# Swapping side chains on a minibinder for a CRISPR-associated protein

The target was a CRISPR-associated protein from Methanosarcinaceae, or possibly one domain of it.

Target sequence: MKYWLAFIGSSPFAVINTIWAACREESYVPEHVKFLTNRELKEEWKDTIGNWVPTLLEKYGVIDPLYSTENIVETDFQMIHNKYRSLLSEIGENDEVAVDITPGRKYMSAISMEVGLEMGVDHVYYMHLSDNRYQNSPYPLIPKHRHALIDMKKEFYDNTSVGEDE

Starting binder: NDDDNTLEGIIKKGLKKNIMPNLVALVLVLTEIYELLEAEDEDEDIEEKLKKAFKELGKVIMKVIAGAIKDVKEELEENQ

Here is the predicted structure of the unmutated complex.
Amino acid sequence: MKYWLAFIGSSPFAVINTIWAACREESYVPEHVKFLTNRELKEEWKDTIGNWVPTLLEKYGVIDPLYSTENIVETDFQMIHNKYRSLLSEIGENDEVAVDITPGRKYMSAISMEVGLEMGVDHVYYMHLSDNRYQNSPYPLIPKHRHALIDMKKEFYDNTSVGEDE
Amino acid sequence: NDDDNTLEGIIKKGLKKNIMPNLVALVLVLTEIYELLEAEDEDEDIEEKLKKAFKELGKVIMKVIAGAIKDVKEELEENQ
């Protein structure tokens, strides 16, 4: 089973666009998406993402996508770190895991990358947007030269992919 | 904000509230229609796929409109 783990920050487009790019450009189509979200995040954002994510994954062929959220307190850094680690530890060794460091605050991205790399996740995705005018645009409406999906694990940490994929 | 209590503001709020949850569905079906119109020479399957895609587009649009009408009506009644 393919998993996706991310925080939900103030931008639902940061959340959906990275998943969308992973589906289209990397053929990584998650079947189970897990989010860490501030309990005080607006209910309309939770509802919006809860409609967007399953709709997208079904288009890419997932039958009955699984979607879940975990509440966090943004100022409790140790609780967030422990929760993130716990969620990753629940995922089996035969499953694939992508972590997304694009949404959320800087410390959330730092936790995601540190714990994700330590626990050997398959992908660490970052979506770079070179023009902030598109920050509230859905992925297909952003010009291709204005965004880049980066797998940080493959790009900087996976030495075997450099030697063996040539 | 006084603009939020105007008729225009109430309509805009209702449309936004109902468009946003359906945005991915709208973009996906519009992208599919565009790709089918750009497809080269598979006329039999293309026509049936286009009919299905336009029917799906209509369903999503009607869902947005129905939700927006309901929300605008409720907001106007609360402002009486």

Every structure and binding effect described here was computed, and none was measured.

## Step 1: V24N and E32D

Swapping in V24N and E32D gave a much poorer predicted binder, with no reliable pose on the target. The binder's Val24 had rested against the target's Trp20, Trp52, Thr55 and Leu56, while its Glu32 formed a salt bridge with target Lys59. Aspartate kept that negative charge, so the likelier problem was asparagine, whose polar amide is costly to bury among greasy side chains.

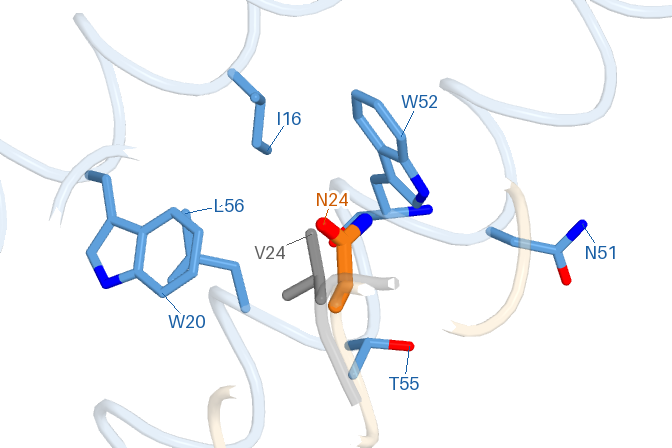
V24N laid onto the earlier design's pose, with the old side chain in gray, the new one in orange, and target residues including Trp20, Trp52 and Leu56 in blue. Only one of the repeated predictions is pictured each time, with dashes for its possible hydrogen bonds; the text goes by what most predictions agree on, which may be fewer bonds.

## Step 2: P21Y and V24W

The calculation strongly disfavored P21Y with V24W and could not place the binder convincingly. In the baseline, still the starting design, Pro21 touched the target's Asn51. Tryptophan offered plenty of hydrophobic surface, but it may have been too large for the space Val24 filled between the target's two tryptophans.

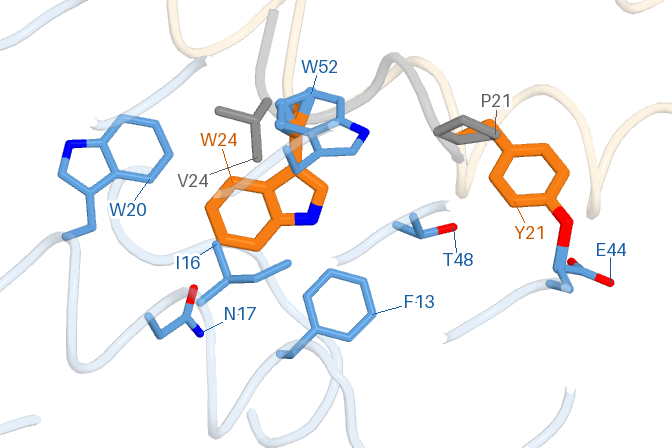
V24W and P21Y, shown with target residues including Trp20, Thr48 and Trp52.

## Step 3: V27F and E35R

V27F and E35R together were predicted to be highly deleterious, leaving the binding mode uncertain. The binder's Val27 had nestled against target Trp20, Pro138 and Pro140, rigid rings that might not make room for phenylalanine. Its Glu35 had only grazed target Arg24, but the swap risked bringing two positive charges together. Either change could have been responsible.

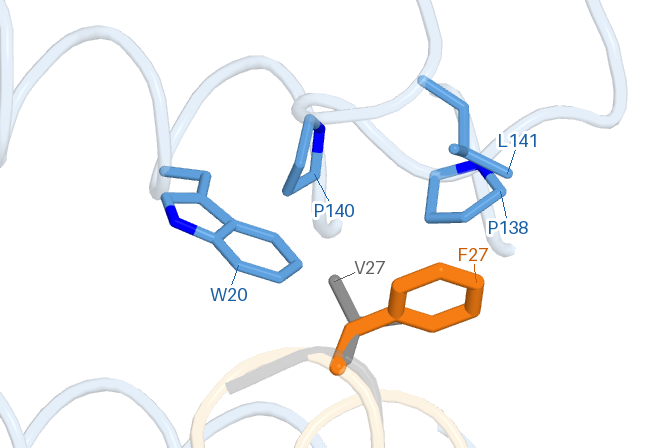
V27F beside the target's Trp20, Pro138 and Pro140.

## Step 4: P21R and L23A

The combination of P21R and L23A was predicted to be roughly neutral, and the baseline stayed. The binder's new Arg21 kept the contact with target Asn51, adding a salt bridge to Asp47 and a backbone hydrogen bond to Trp52. Shrinking binder Leu23 to alanine gave up target Phe13 and Pro138, leaving only Trp52.

Elsewhere, binder Lys17 reached target Glu44, and binder Leu28 lost touch with target Thr55. The gains and losses may simply have cancelled.

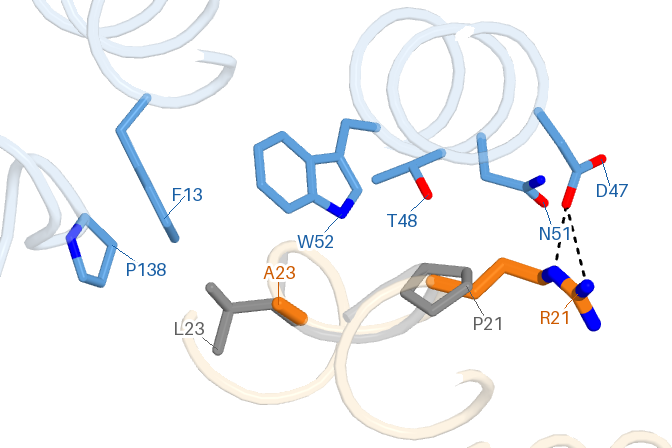
P21R and L23A, with target residues including Phe13, Asp47, Asn51 and Trp52.

## Step 5: M20W and V24S

With M20W and V24S, the design became a far poorer predicted binder and lacked a dependable pose. The binder's Met20 had lain against target Phe13 and Trp52, also making a backbone hydrogen bond to the latter. A stiff indole might not fit where flexible methionine had, and serine probably left the hydrophobic site of Val24 underfilled.

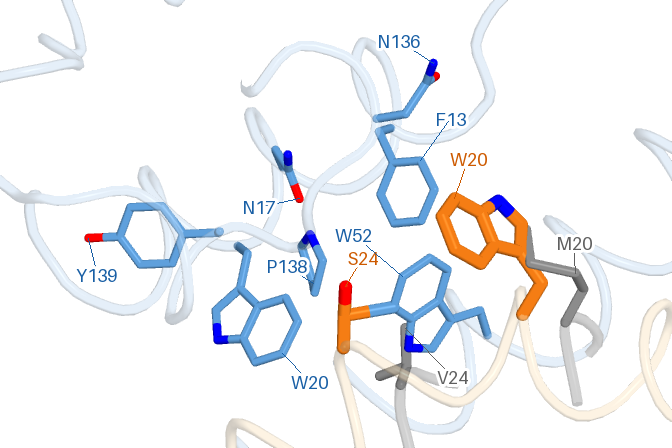
V24S and M20W among target residues including Phe13, Trp20 and Trp52.

## Step 6: V24I and E32R

V24I paired with E32R was disfavored by the calculation, though the binder still docked. Its Ile24 retained target Trp20, Trp52 and Leu56 but traded Thr55 for Ile16, while its Met20 slipped away from target Phe13. Binder Arg32 found no stable partner, so the salt bridge to target Lys59 disappeared. One extra carbon may have disturbed the packing, although the charge reversal could also explain the decline.

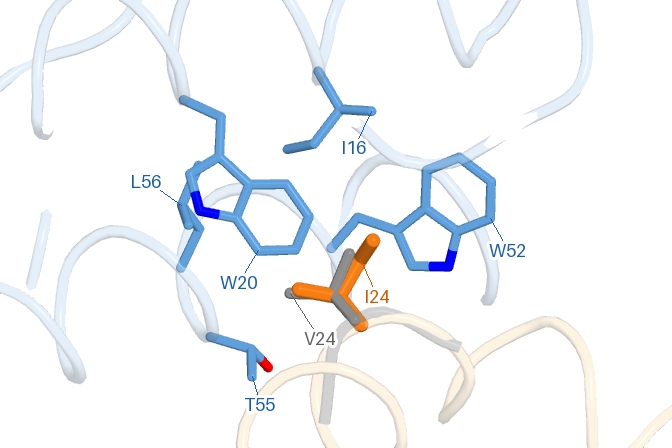
V24I with the target's Ile16, Trp20, Trp52, Thr55 and Leu56.

## Step 7: V24I and E35Y

Combining V24I with E35Y produced a much poorer predicted binder, this time without a trustworthy pose. Isoleucine had been compatible with docking in step 6, which cast some suspicion on the tyrosine. Yet binder Glu35 had made only a glancing contact with target Arg24, so the contacts did not explain the size of the drop.

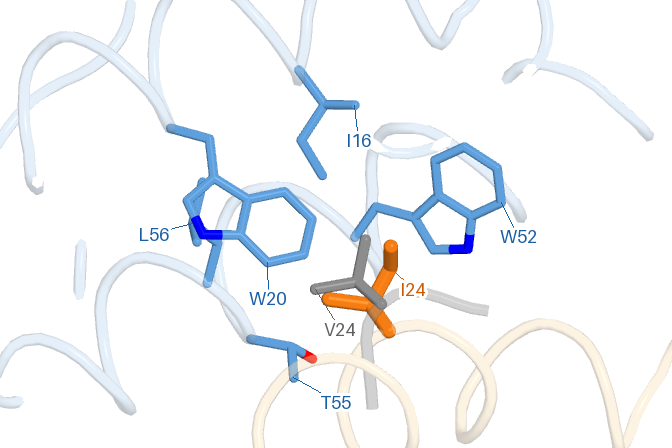
V24I surrounded by target residues including Trp20, Trp52 and Leu56.

## Step 8: V24F and E32R

The pair V24F and E32R was predicted to be severely deleterious, and no clear binding mode emerged. Step 6 had carried the same arginine and fared less badly, so phenylalanine was the worse choice at binder position 24. Its broad ring probably crowded target Trp20 and Trp52.

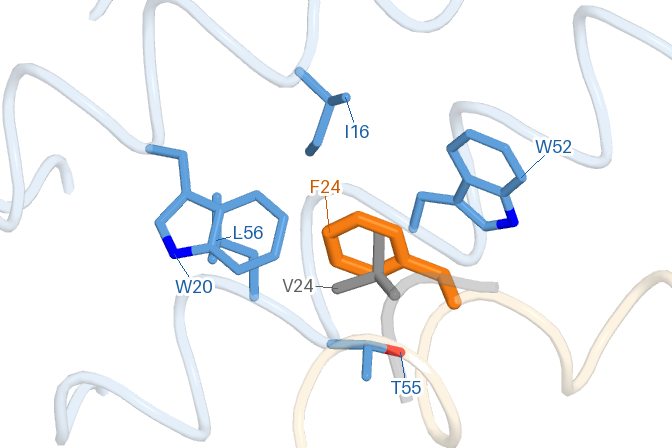
V24F near the target's Ile16, Trp20, Trp52 and Leu56.

## Step 9: L28S and T31S

Two serines, L28S and T31S, were heavily disfavored by the calculation, which found no convincing complex. The binder's Leu28 had covered target Trp20, Thr55, Leu56 and Lys59, whereas its Thr31 merely brushed target Pro140. Losing the leucine's nonpolar surface seemed the greater cost, and serine also supports a helix less well.

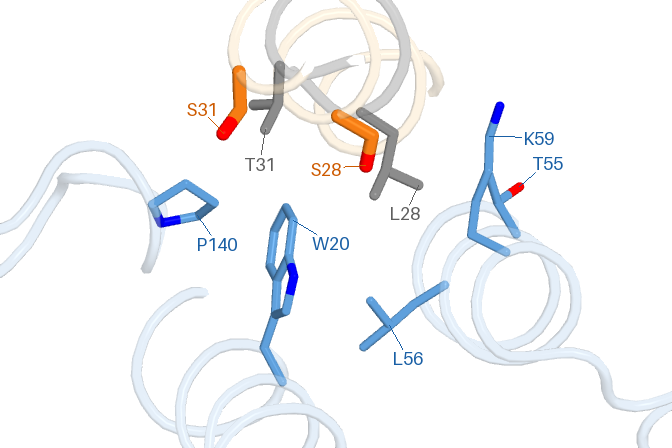
L28S and T31S, drawn with target Trp20, Thr55, Leu56, Lys59 and Pro140.

## Step 10: M20Q and A25N

M20Q and A25N made for a far poorer predicted binder whose position on the target was unresolved. Glutamine is about as long as methionine, but its polar tip is less suited to the aromatic faces of target Phe13 and Trp52. Binder Ala25 had only skimmed target Thr55, though replacing it with asparagine could have weakened the helix.

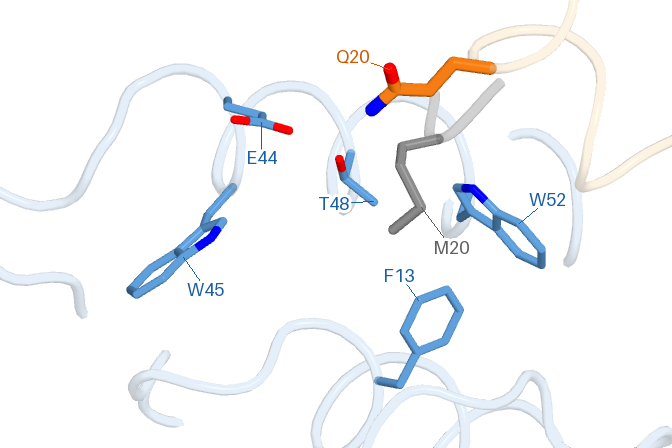
M20Q alongside target residues including Phe13, Thr48 and Trp52.

## Step 11: P21N and T31E

The calculation strongly favored P21N with T31E, and this design became the baseline. Where binder Thr31 had hardly reached the target, the longer Glu31 formed a salt bridge with target Arg24 and packed against Pro140. Binder Asn21 exchanged the proline's contact with target Asn51 for a hydrogen bond to Thr48. Binder Leu28 again lost target Thr55.

The new charge pair plausibly secured the edge of the hydrophobic patch, and removing proline may have eased the helix. The two contributions could not be separated.

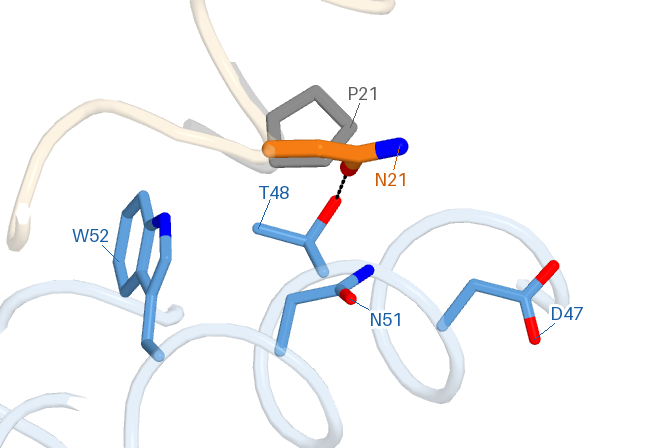
P21N with the target's Asp47, Thr48, Asn51 and Trp52.

## Step 12: L23Y and V24M

Adding L23Y and V24M to the new baseline was predicted to be very deleterious, and the pose became unreliable. The binder's Leu23 had fitted among target Phe13, Trp52 and Pro138, where tyrosine may have been too bulky. Methionine kept binder position 24 hydrophobic, but its long chain was probably a poor substitute for valine's compact shape.

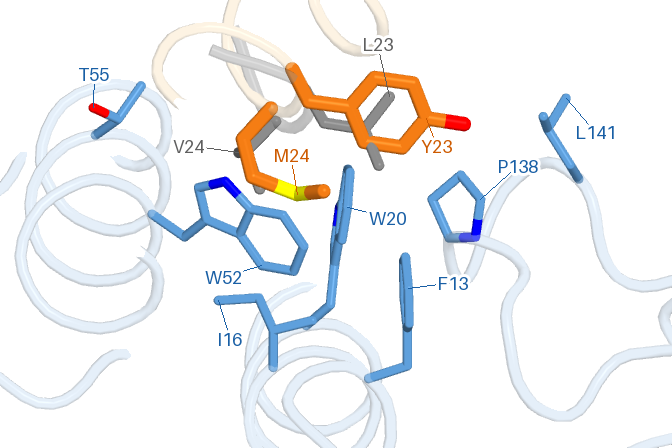
V24M and L23Y, with target residues including Phe13, Trp20, Trp52 and Pro138.

## Step 13: N21I and L28I

N21I and L28I yielded a better predicted binder, and both were carried forward alongside Glu31. The binder's Ile21 gave up the hydrogen bond to target Thr48, instead packing against Asp47 and Asn51 and making a backbone hydrogen bond to Trp52. Binder Ile28 touched target Trp20 and Lys59, just as leucine had in the preceding baseline. The contacts pointed toward position 21 as the source of the gain, but neither swap was tested alone.

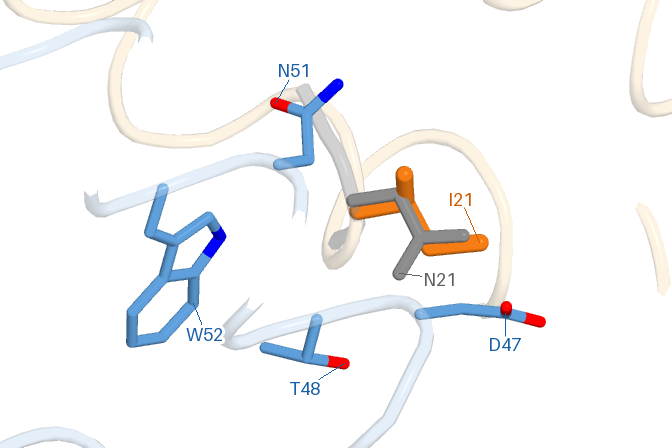
N21I next to target Asp47, Thr48, Asn51 and Trp52.

## Step 14: N18H and E32D

Predicted binding was essentially unchanged by N18H and E32D, so neither was kept. Binder position 18 made no lasting target contact as either asparagine or histidine. Binder Glu32 had by now lost its hold on target Lys59, and Asp32 restored the salt bridge without evident benefit, perhaps because water competes well for exposed charges. This tolerance of aspartate also supported suspecting V24N in step 1.

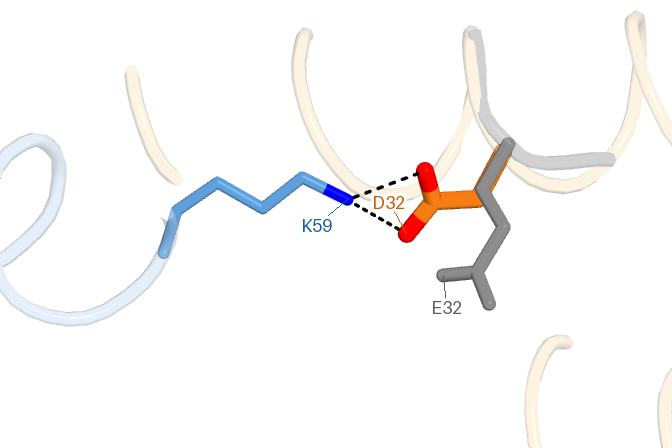
E32D and the target's Lys59.

## Step 15: I21M and E31R

I21M with E31R was sharply disfavored by the calculation, and no credible pose remained. The binder's Glu31 had paired with target Arg24, so arginine probably turned attraction into repulsion. Methionine may also have failed to reproduce the packing of binder Ile21 against target Asp47 and Asn51.

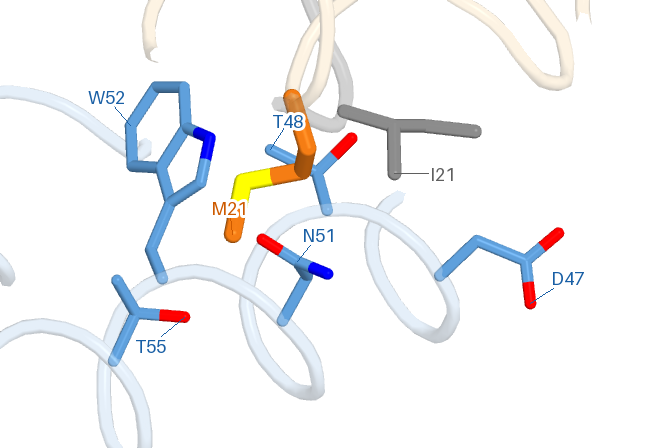
I21M laid onto the earlier design's pose, with target residues including Asp47, Asn51 and Trp52.

## Step 16: V24W and E31Q

The design carrying V24W and E31Q was a much poorer predicted binder that could not be docked with confidence. As in step 2, tryptophan probably overfilled the site of binder Val24. Glutamine preserved the shape of binder Glu31 but removed the charge needed for a salt bridge with target Arg24.

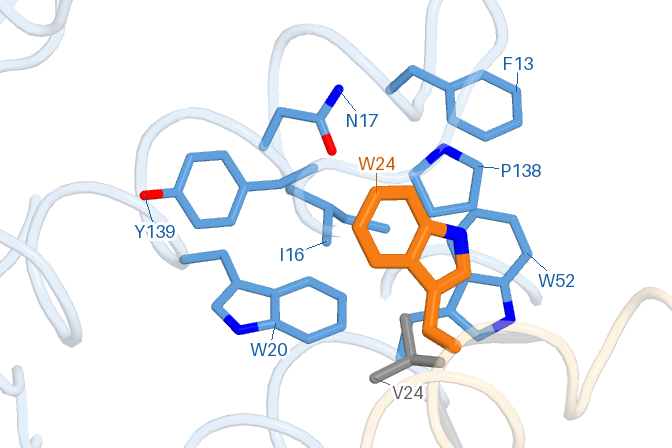
V24W among target residues including Ile16, Trp20 and Trp52.

## What this target wants from a binder

The best design came from step 13 and differed from the start by P21I, L28I and T31E. It was a far better predicted binder, with a confidently modelled interface.

Final binder: NDDDNTLEGIIKKGLKKNIMINLVALVIVLEEIYELLEAEDEDEDIEEKLKKAFKELGKVIMKVIAGAIKDVKEELEENQ

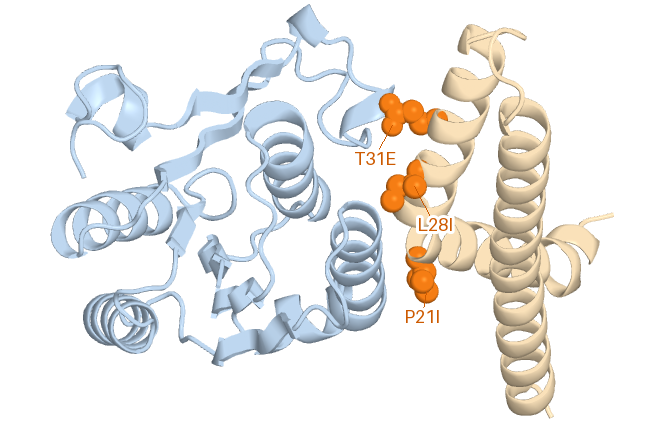
The final complex, with the target in pale blue, the binder in pale orange and the side chains that differ from the start as orange spheres.

The predictions favored a nonaromatic, hydrophobic face on the binder's first helix. Met20 and Leu23 covered target Phe13 and Trp52, Val27 met target Trp20, Pro138 and Pro140, and Ile28 lay against target Trp20 and Lys59. At the center, binder Val24 appeared to need a small, branched side chain. Every replacement there fared worse, even isoleucine, although each came with a second swap.

Around that core, the calculations favored isoleucine at binder position 21, against target Asp47 and Asn51, and a negative charge at 31, facing target Arg24. A salt bridge from binder position 32 to target Lys59 appeared optional. The changes to avoid, by these predictions, were aromatic rings at binder positions 20, 23, 24 and 27, polar side chains at 20, 24 and 28, and removing or reversing the charge of Glu31.